How can a small protein grip a surface that mixes oily side chains, charged groups and backbone? Covering the oily parts pays only if the polar groups beside them keep their water or find new partners. Our target is bacterial cyclic pyranopterin monophosphate synthase.

Target sequence: MSGLTHFDAAGHAHMVDVGGKQETQRIAIARGTIRMLPATFALIRDGKAKKGDVLGVARIAAIQGAKRTADLIPLCHPLALTRVAVDFELDDALPGVHCVVQVETFGRTGVEMEALTAVQVGLLTVYDMCKAVDRGMVITDVSVREKRGGKSGDWKAEDVAG

Starting binder sequence: GKEEGEEKLASFLDQLKEKGLDDEASLLEDVLNKPSFSVDEDGNVVFKGPITGITYTYTVETFISILKDYLERSR

Modelled complex:
């Protein structure tokens, strides 16, 4: 009759697991910035979609970084990611480049670390490709911007001017 | 539209393999399980940023060079 406590309702079957996290859709968005000299920024801007496209290579690297987070972050377990979305924003005023990453999975663990790792790997790739002409680039403001799903619910960072 | 773009992308992957660019094809397949990459009517590879909406359009030759640049650096 032990099966009856598991079948004590569709809710009771998952309620037997009330001390643990449930498998759900999990989404995280992270963002970071690399600041640079105006000449470096112009090279990146003018090289878009051409041979040597820094952002093109960095996008691929960021996607792969999200997938390899468990290889790098000791407390992260491998996750089957369902989506890794990577964008870059060119910011003339800094000048610099912002990397935005959205990661999605279906599972028991959020994907904040995967999003953060992807941002860092993307920005490190920008640094690596441009370091011969700009050793002083600064990676900064790497943070989780939003998460959805899980027992703790949704969370969104406040927008802050400057 | 979308089904046509996916078919063109699959054909592009086959062309890479036919040209002996197997590592480039494998890398592209590994990143492709997202709707952001497509091939347009002129045979160019198009990426539309799924968050920003910013569009990047690559000739085939340029896109292959990007894949090669990544593979060289990842070693």
């Amino acid at each position: 009759m032990s099966g009856l406590t598991h079948f004590d309702a569709a809710g009771h079957a998952h309620m037997v697991d009330v001390g643990g996290k449930q498998e759900t859709q999990r989404i995280a968005i992270a963002r970071g910035t690399i600041r640079m000299l105006p000449a470096t920024f112009a090279l990146i801007r003018d090289g878009k979609a051409k041979k040597g496209d820094v952002l093109g290579v960095a996008r691929i690297a960021a996607i792969q970084g999200a997938k390899r987070t468990a290889d790098l972050i000791p407390l992260c377990h491998p996750l089957a990611l369902t989506r890794v979305a990577v964008d870059f924003e060119l910011d003339d005023a800094l000048p610099g480049v912002h990397c935005v990453v959205q990661v999605e999975t279906f599972g028991r663990t959020g994907v904040e670390m995967e999003a953060l790792t992807a941002v860092q790997v993307g920005l490190l790739t920008v640094y690596d490709m441009c370091k011969a002409v700009d050793r002083g680039m600064v990676i900064t403001d790497v943070s989780v911007r939003e998460k959805r799903g899980g027992k703790s619910g949704d969370w969104k960072a406040e927008d802050v001017a400057g | 539209g979308k089904e046509e773009g996916e078919e063109k992308l699959a054909s592009f992957l086959d062309q890479l393999k036919e040209k002996g660019l197997d590592d480039e094809a494998s890398l592209l397949e590994d990143v492709l399980n997202k709707p952001s990459f497509s091939v347009d009517e002129d045979g160019n590879v198009v990426f539309k940023g799924p968050i920003t909406g910013i569009t990047y359009t690559y000739t085939v030759e340029t896109f292959i060079s990007i894949l090669k640049d990544y593979l060289e650096r990842s070693r």

Every structure and binding outcome here is computed; nothing has been measured. Each candidate carries substitutions in the template, the best binder so far. We begin with a 75-residue minibinder that has no reliable predicted pose.

## Candidate 1

Problem: Is there any binding penalty from P50K+Y58F?

Solution: Yes, a predicted penalty. The binder gains a charge in a loop and loses a hydroxyl from a strand, but neither version docks reliably, so contacts cannot tell us why.

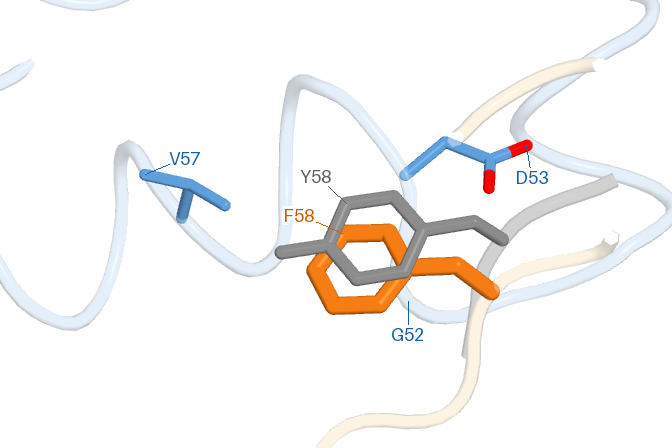
Y58F near target Gly52, Asp53 and Val57, with the old binder overlaid on the new pose; old side chains are gray, new ones orange and target residues blue. These views use one predicted model apiece and draw its polar contacts as dashes; only those that persist from model to model count as bonds in the text.

## Candidate 2

Problem: How does T55V alter the interaction with the target?

Solution: It leaves the predicted interaction about the same. A methyl replaces a hydroxyl in the binder's third strand, and no dependable pose emerges.

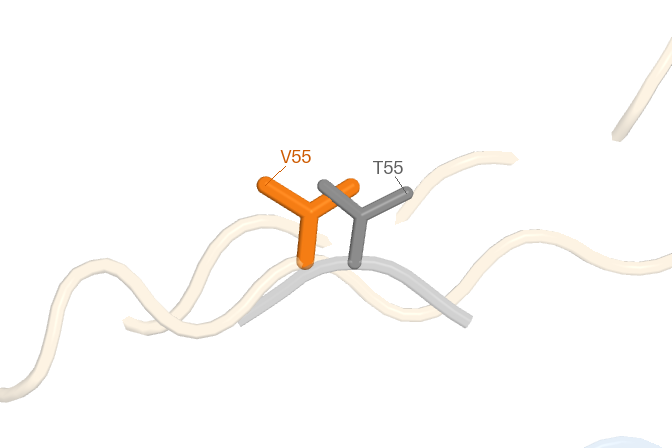
T55V, with no target residue near enough to draw.

## Candidate 3

Problem: Is L32M+S36N worth pursuing?

Solution: Yes, it is predicted to bind far better. A credible pose appears, with the binder's loop residue Asn36 against target Ala85. Met32, in the second helix, makes no lasting target contact, though we cannot divide the credit between them. This becomes the template.

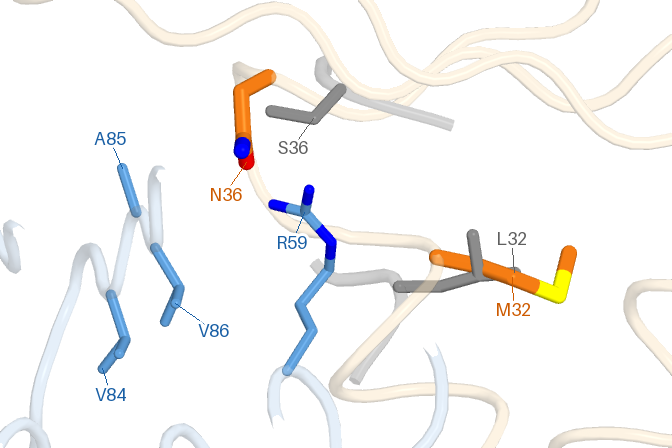
L32M+S36N with target Arg59, Val84, Ala85 and Val86.

## Candidate 4

Problem: What is your verdict on T52K: help, hindrance or neither?

Solution: A large predicted hindrance. The binder's loop residue Thr52 rests against target Asp87 and Glu89, with a backbone hydrogen bond to Asp87. Lysine looks attractive beside two acids, yet the pose becomes unreliable. Perhaps this loop needs a compact side chain.

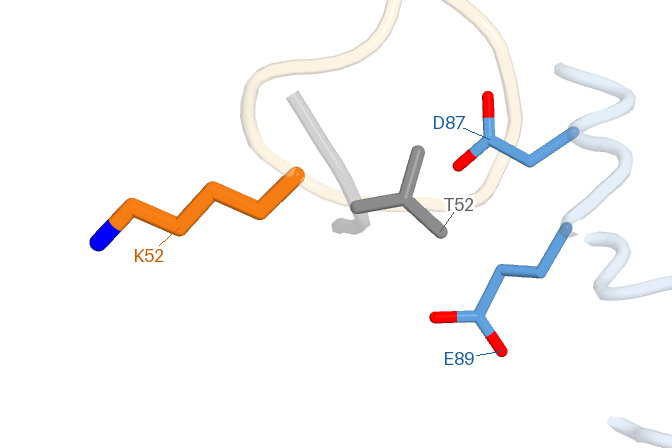
T52K overlaid on the earlier pose, beside target Asp87 and Glu89.

## Candidate 5

Problem: Does Y70K improve binding, or is it a liability?

Solution: It is a serious predicted liability. From the binder's third helix, Tyr70 covers target Val57, Ile60, Ala61 and Gln64. With lysine, no convincing pose remains, probably because a flexible, charged chain cannot replace a broad ring on this largely nonpolar patch.

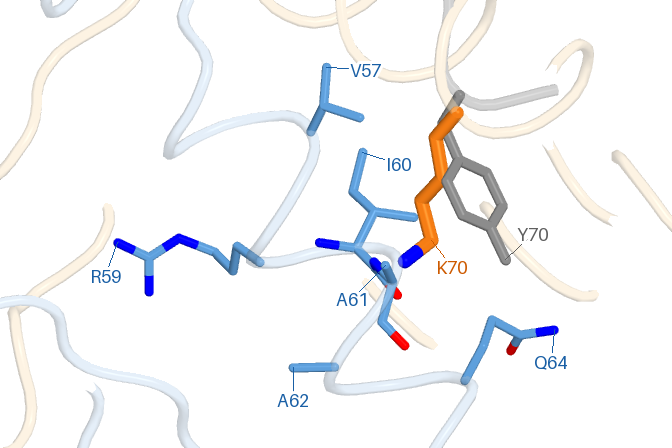
Y70K overlaid on the earlier pose, near target Val57, Ile60, Ala61 and Gln64.

## Candidate 6

Problem: Does T62D+I66D carry a binding penalty?

Solution: Yes, a heavy predicted one. In the binder's third helix, Thr62 touches target Lys50, and Ile66 lies on target Gly56 and Val57. The pair of aspartates leaves no trustworthy pose. Burying charge against valine is plausibly costly, but neither substitution is tested alone.

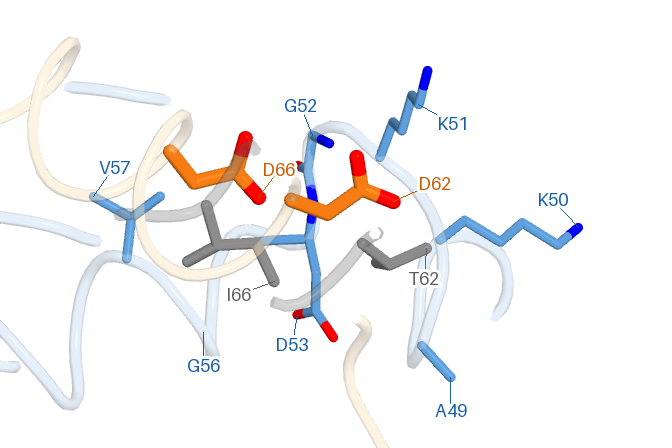
T62D+I66D overlaid on the earlier pose, near target Lys50, Gly56 and Val57.

## Candidate 7

Problem: What does R73K do to the interaction?

Solution: The predicted interaction is diminished. Arg73, late in the binder's third helix, leans on target Met129. Lysine finds no stable contact, and binder Asp69 also leaves target Val57. Since the charge is unchanged, arginine's reach and flat tip probably matter.

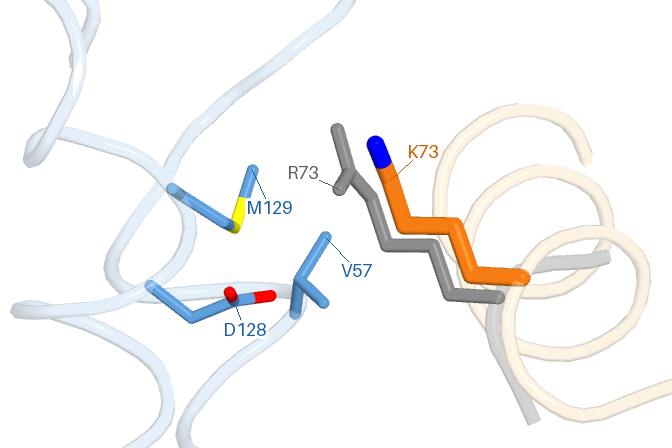
R73K with target Val57, Asp128 and Met129.

## Candidate 8

Problem: Should we pursue L27D+P50R?

Solution: No, it is expected to bind far worse. Binder Leu27, in the second helix, meets target Ile60 and Gln64, while binder Pro50 meets target Arg83 and Ala85. Both nonpolar residues become charged, and the pose turns uncertain. Either could be responsible.

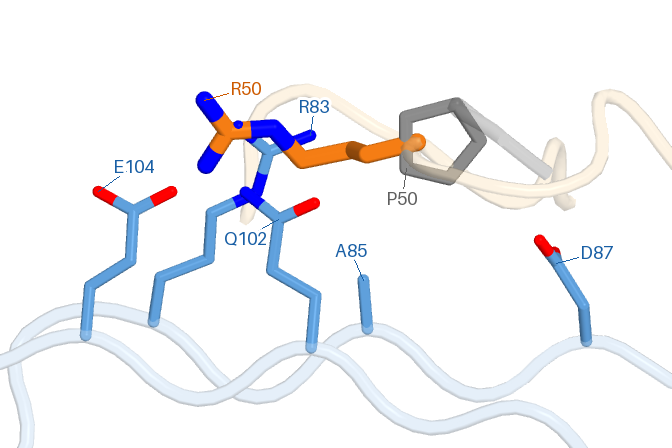
P50R overlaid on the earlier pose, near target Arg83, Ala85 and Asp87.

## Candidate 9

Problem: Would you call K48H a help, a hindrance or neither?

Solution: A major hindrance, by prediction. Lys48, in the binder's second strand, only grazes target Asp87, and histidine holds no contact. Elsewhere, binder Arg73 gains a salt bridge to target Asp128, while binder Leu27, Pro35 and Ile51 lose packing contacts. These mixed shifts do not readily explain so large a loss.

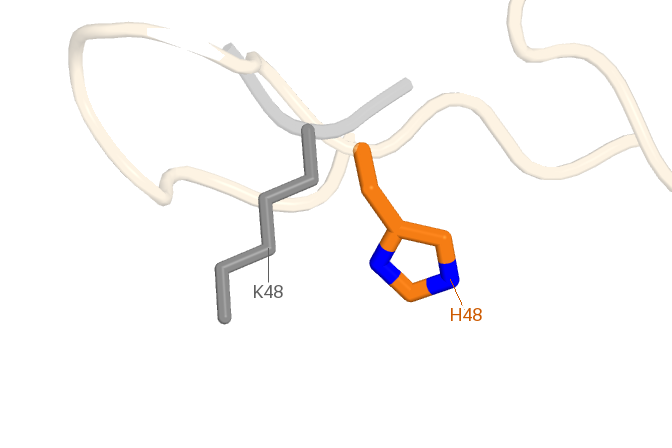
K48H, with no target residue within drawing range.

## Candidate 10

Problem: Is K34S an improvement or a liability?

Solution: It greatly improves predicted binding. The binder's loop residue Lys34 merely rests on target Val84, whereas serine hydrogen-bonds to that residue's backbone. Binder Asn33 adds a backbone hydrogen bond to target Arg83, and binder Val31 and Pro35 reach target Ile63 and Ala85, respectively, although binder Pro50 loses its packing. The small side chain seemingly lets the loop settle against the target strand. This is our new template.

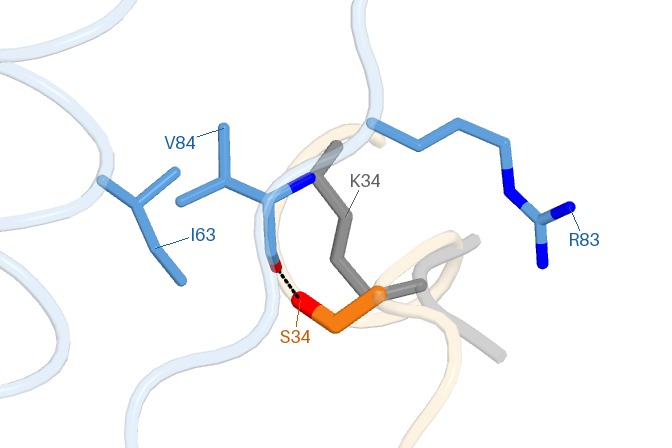
K34S with target Ile63, Arg83 and Val84.

## Candidate 11

Problem: Any penalty for binding from Y58V?

Solution: Yes, a steep predicted penalty. Tyr58, in the binder's third strand, contacts target Ala49 and Asp53 and hydrogen-bonds to the latter. Valine has neither the reach nor the hydroxyl, which may explain why it yields no reliable pose.

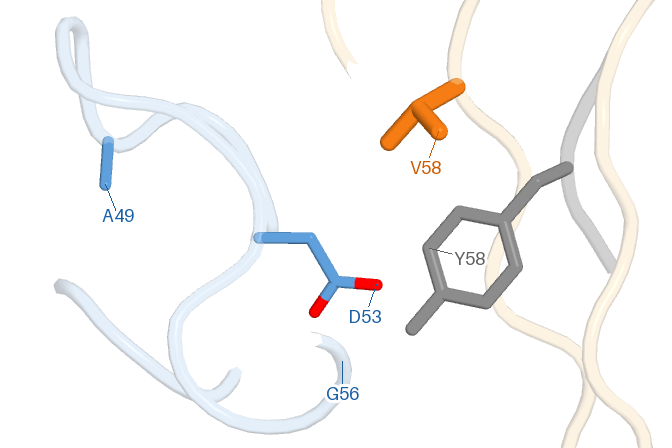
Y58V with target Ala49, Asp53 and Gly56.

## Candidate 12

Problem: How is the interaction affected by F47I+Y70E?

Solution: It is sharply diminished in the model. Binder Phe47, in the second strand, lies against target Arg59, and binder Tyr70 covers target Val57, Ile60 and Ala61. Without both rings, docking is unreliable. The result echoes Y70K, but F47I may share the blame.

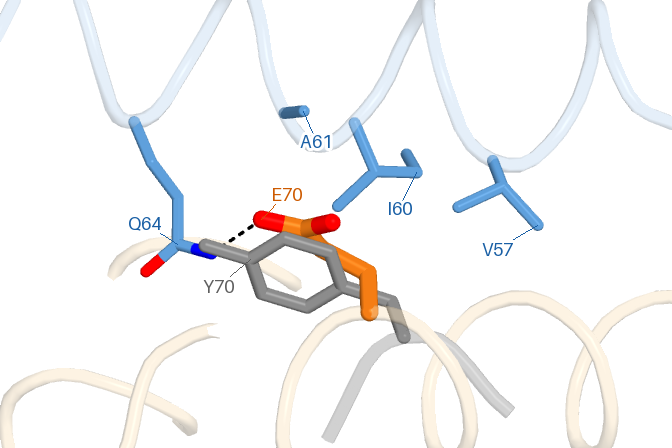
Y70E with target Val57, Ile60, Ala61 and Gln64.

## Candidate 13

Problem: Is Y56I worth taking further?

Solution: No, it is predicted to bind worse. Tyr56, in the binder's third strand, nestles among target Lys48, Leu55 and Phe88, hydrogen-bonding to the Phe88 backbone. Isoleucine only brushes target Arg59, and binder Tyr58 loses its contacts too. Binder Arg73 gains a hydrogen bond to the backbone of target Lys51, apparently too little to compensate.

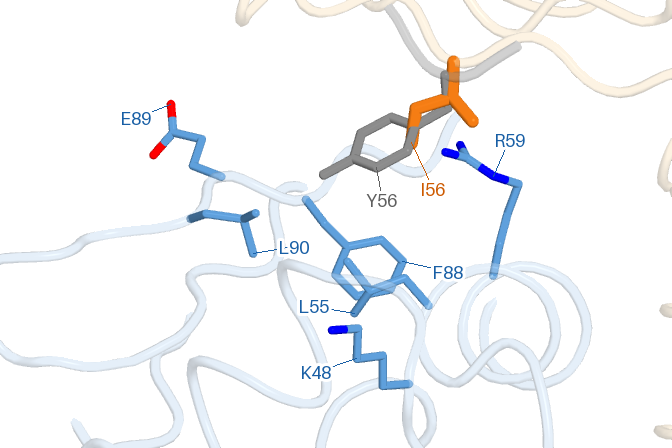
Y56I with target Lys48, Leu55, Arg59 and Phe88.

## Candidate 14

Problem: What is your verdict on L67F?

Solution: A predicted help. Both side chains reach from the binder's third helix to target Ile60, and the larger ring may fill the space better. Binder Ser26 gains a hydrogen bond to target Lys67 and binder Pro50 regains target Ala85, while binder Thr52 slips off target Val100. We adopt this template.

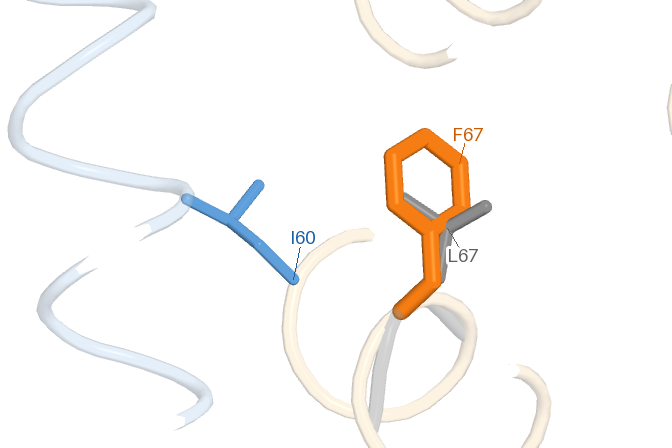
L67F with target Ile60.

## Candidate 15

Problem: Does I51V aid binding or harm it?

Solution: Neither; it is computed to be roughly neutral. Both residues reach from the binder's loop to target Ile29 and Val100, and binder Thr52 regains Val100. The extra carbon seems dispensable, but the template keeps isoleucine.

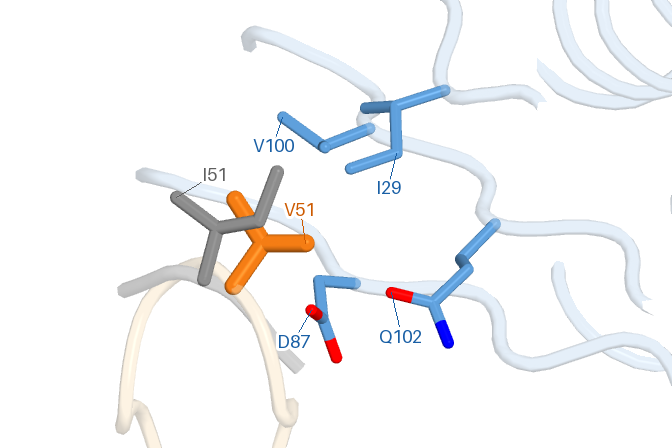
I51V with target Ile29 and Val100.

## Candidate 16

Problem: Does K2E+P50E cost any binding?

Solution: No real cost is predicted, and no bonus either. Position 2, in the binder's first helix, has no persistent target contact either way. Binder Glu50 gives up proline's contact with target Ala85 and only skims target Asp87, suggesting that the proline contact is expendable. The template stands.

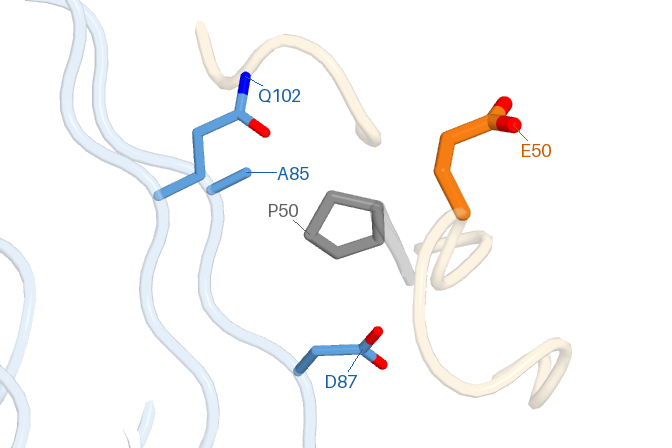
P50E with target Ala85, Asp87 and Gln102.

## Candidate 17

Problem: How does F47L change the interaction?

Solution: The modelled interaction is greatly diminished. Leucine still touches target Arg59, but binder Asn33 loses its hydrogen bond to target Arg83, and binder Tyr56 its packing on target Phe88. The ring may provide a cation–π interaction or brace the binder; the isoleucine tried earlier also lacks that ring.

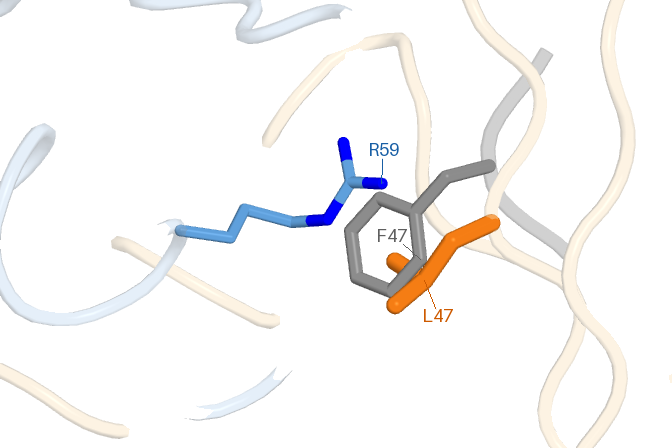
F47L with target Arg59.

## Candidate 18

Problem: Is Y56R+I66L worth pursuing?

Solution: No, predicted binding is far worse. Binder Arg56 abandons tyrosine's contacts and brings positive charge near target Arg59. Binder Leu66 keeps target Asp53, Gly56 and Val57 and adds Ile60, but binder Asn33, Pro50 and Ile51 lose contacts. Given Y56I, losing the tyrosine is a likely cause, although I66L is never tested alone.

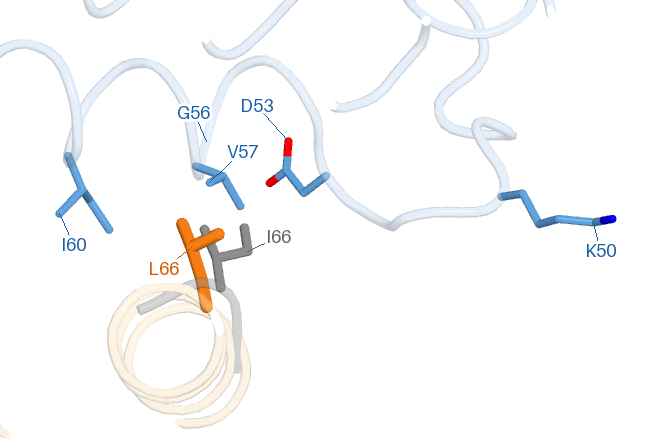
I66L with target Lys50, Asp53, Gly56, Val57 and Ile60.

## What the target wants

The best design is candidate 14, carrying L32M+K34S+S36N+L67F. It has a confidently modelled interface and is predicted to bind far better than the start.

Final binder sequence: GKEEGEEKLASFLDQLKEKGLDDEASLLEDVMNSPNFSVDEDGNVVFKGPITGITYTYTVETFISIFKDYLERSR

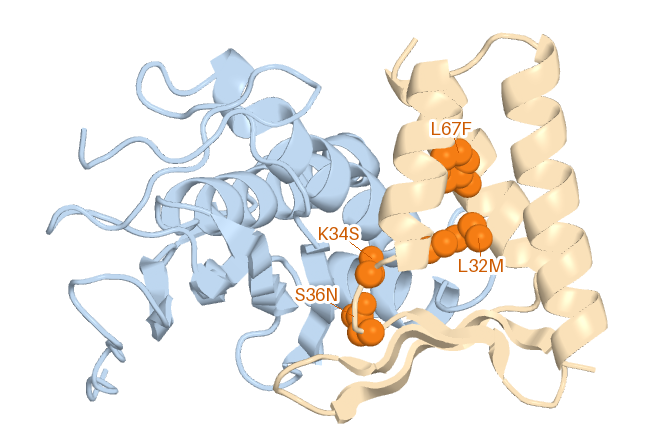
The final complex, with the target pale blue, the binder pale orange and side chains differing from the start as orange spheres.

The predictions favor nonpolar cover for the target helix around Val57 and Ile60, supplied by binder Leu27, Val31, Ile66, Phe67 and Tyr70. They favor an aromatic ring at binder position 47, against target Arg59, and tyrosines at 56 and 58, which both pack and hydrogen-bond.

Along the target strand from Arg83 to Asp87, they favor compact polar residues: binder Asn33, Ser34, Asn36 and Thr52 all form hydrogen bonds there. At the edges, binder Ser26 and Asp30 engage target Lys67, and arginine is preferred at binder position 73, against target Met129.

The predictions argue against replacing the contacting aromatics with aliphatic or charged residues, placing charges over the nonpolar patch, or putting lysine at binder position 34 or 52. Binder Lys48 is also best retained despite its scant contact, whereas position 51 accepts valine as readily as isoleucine.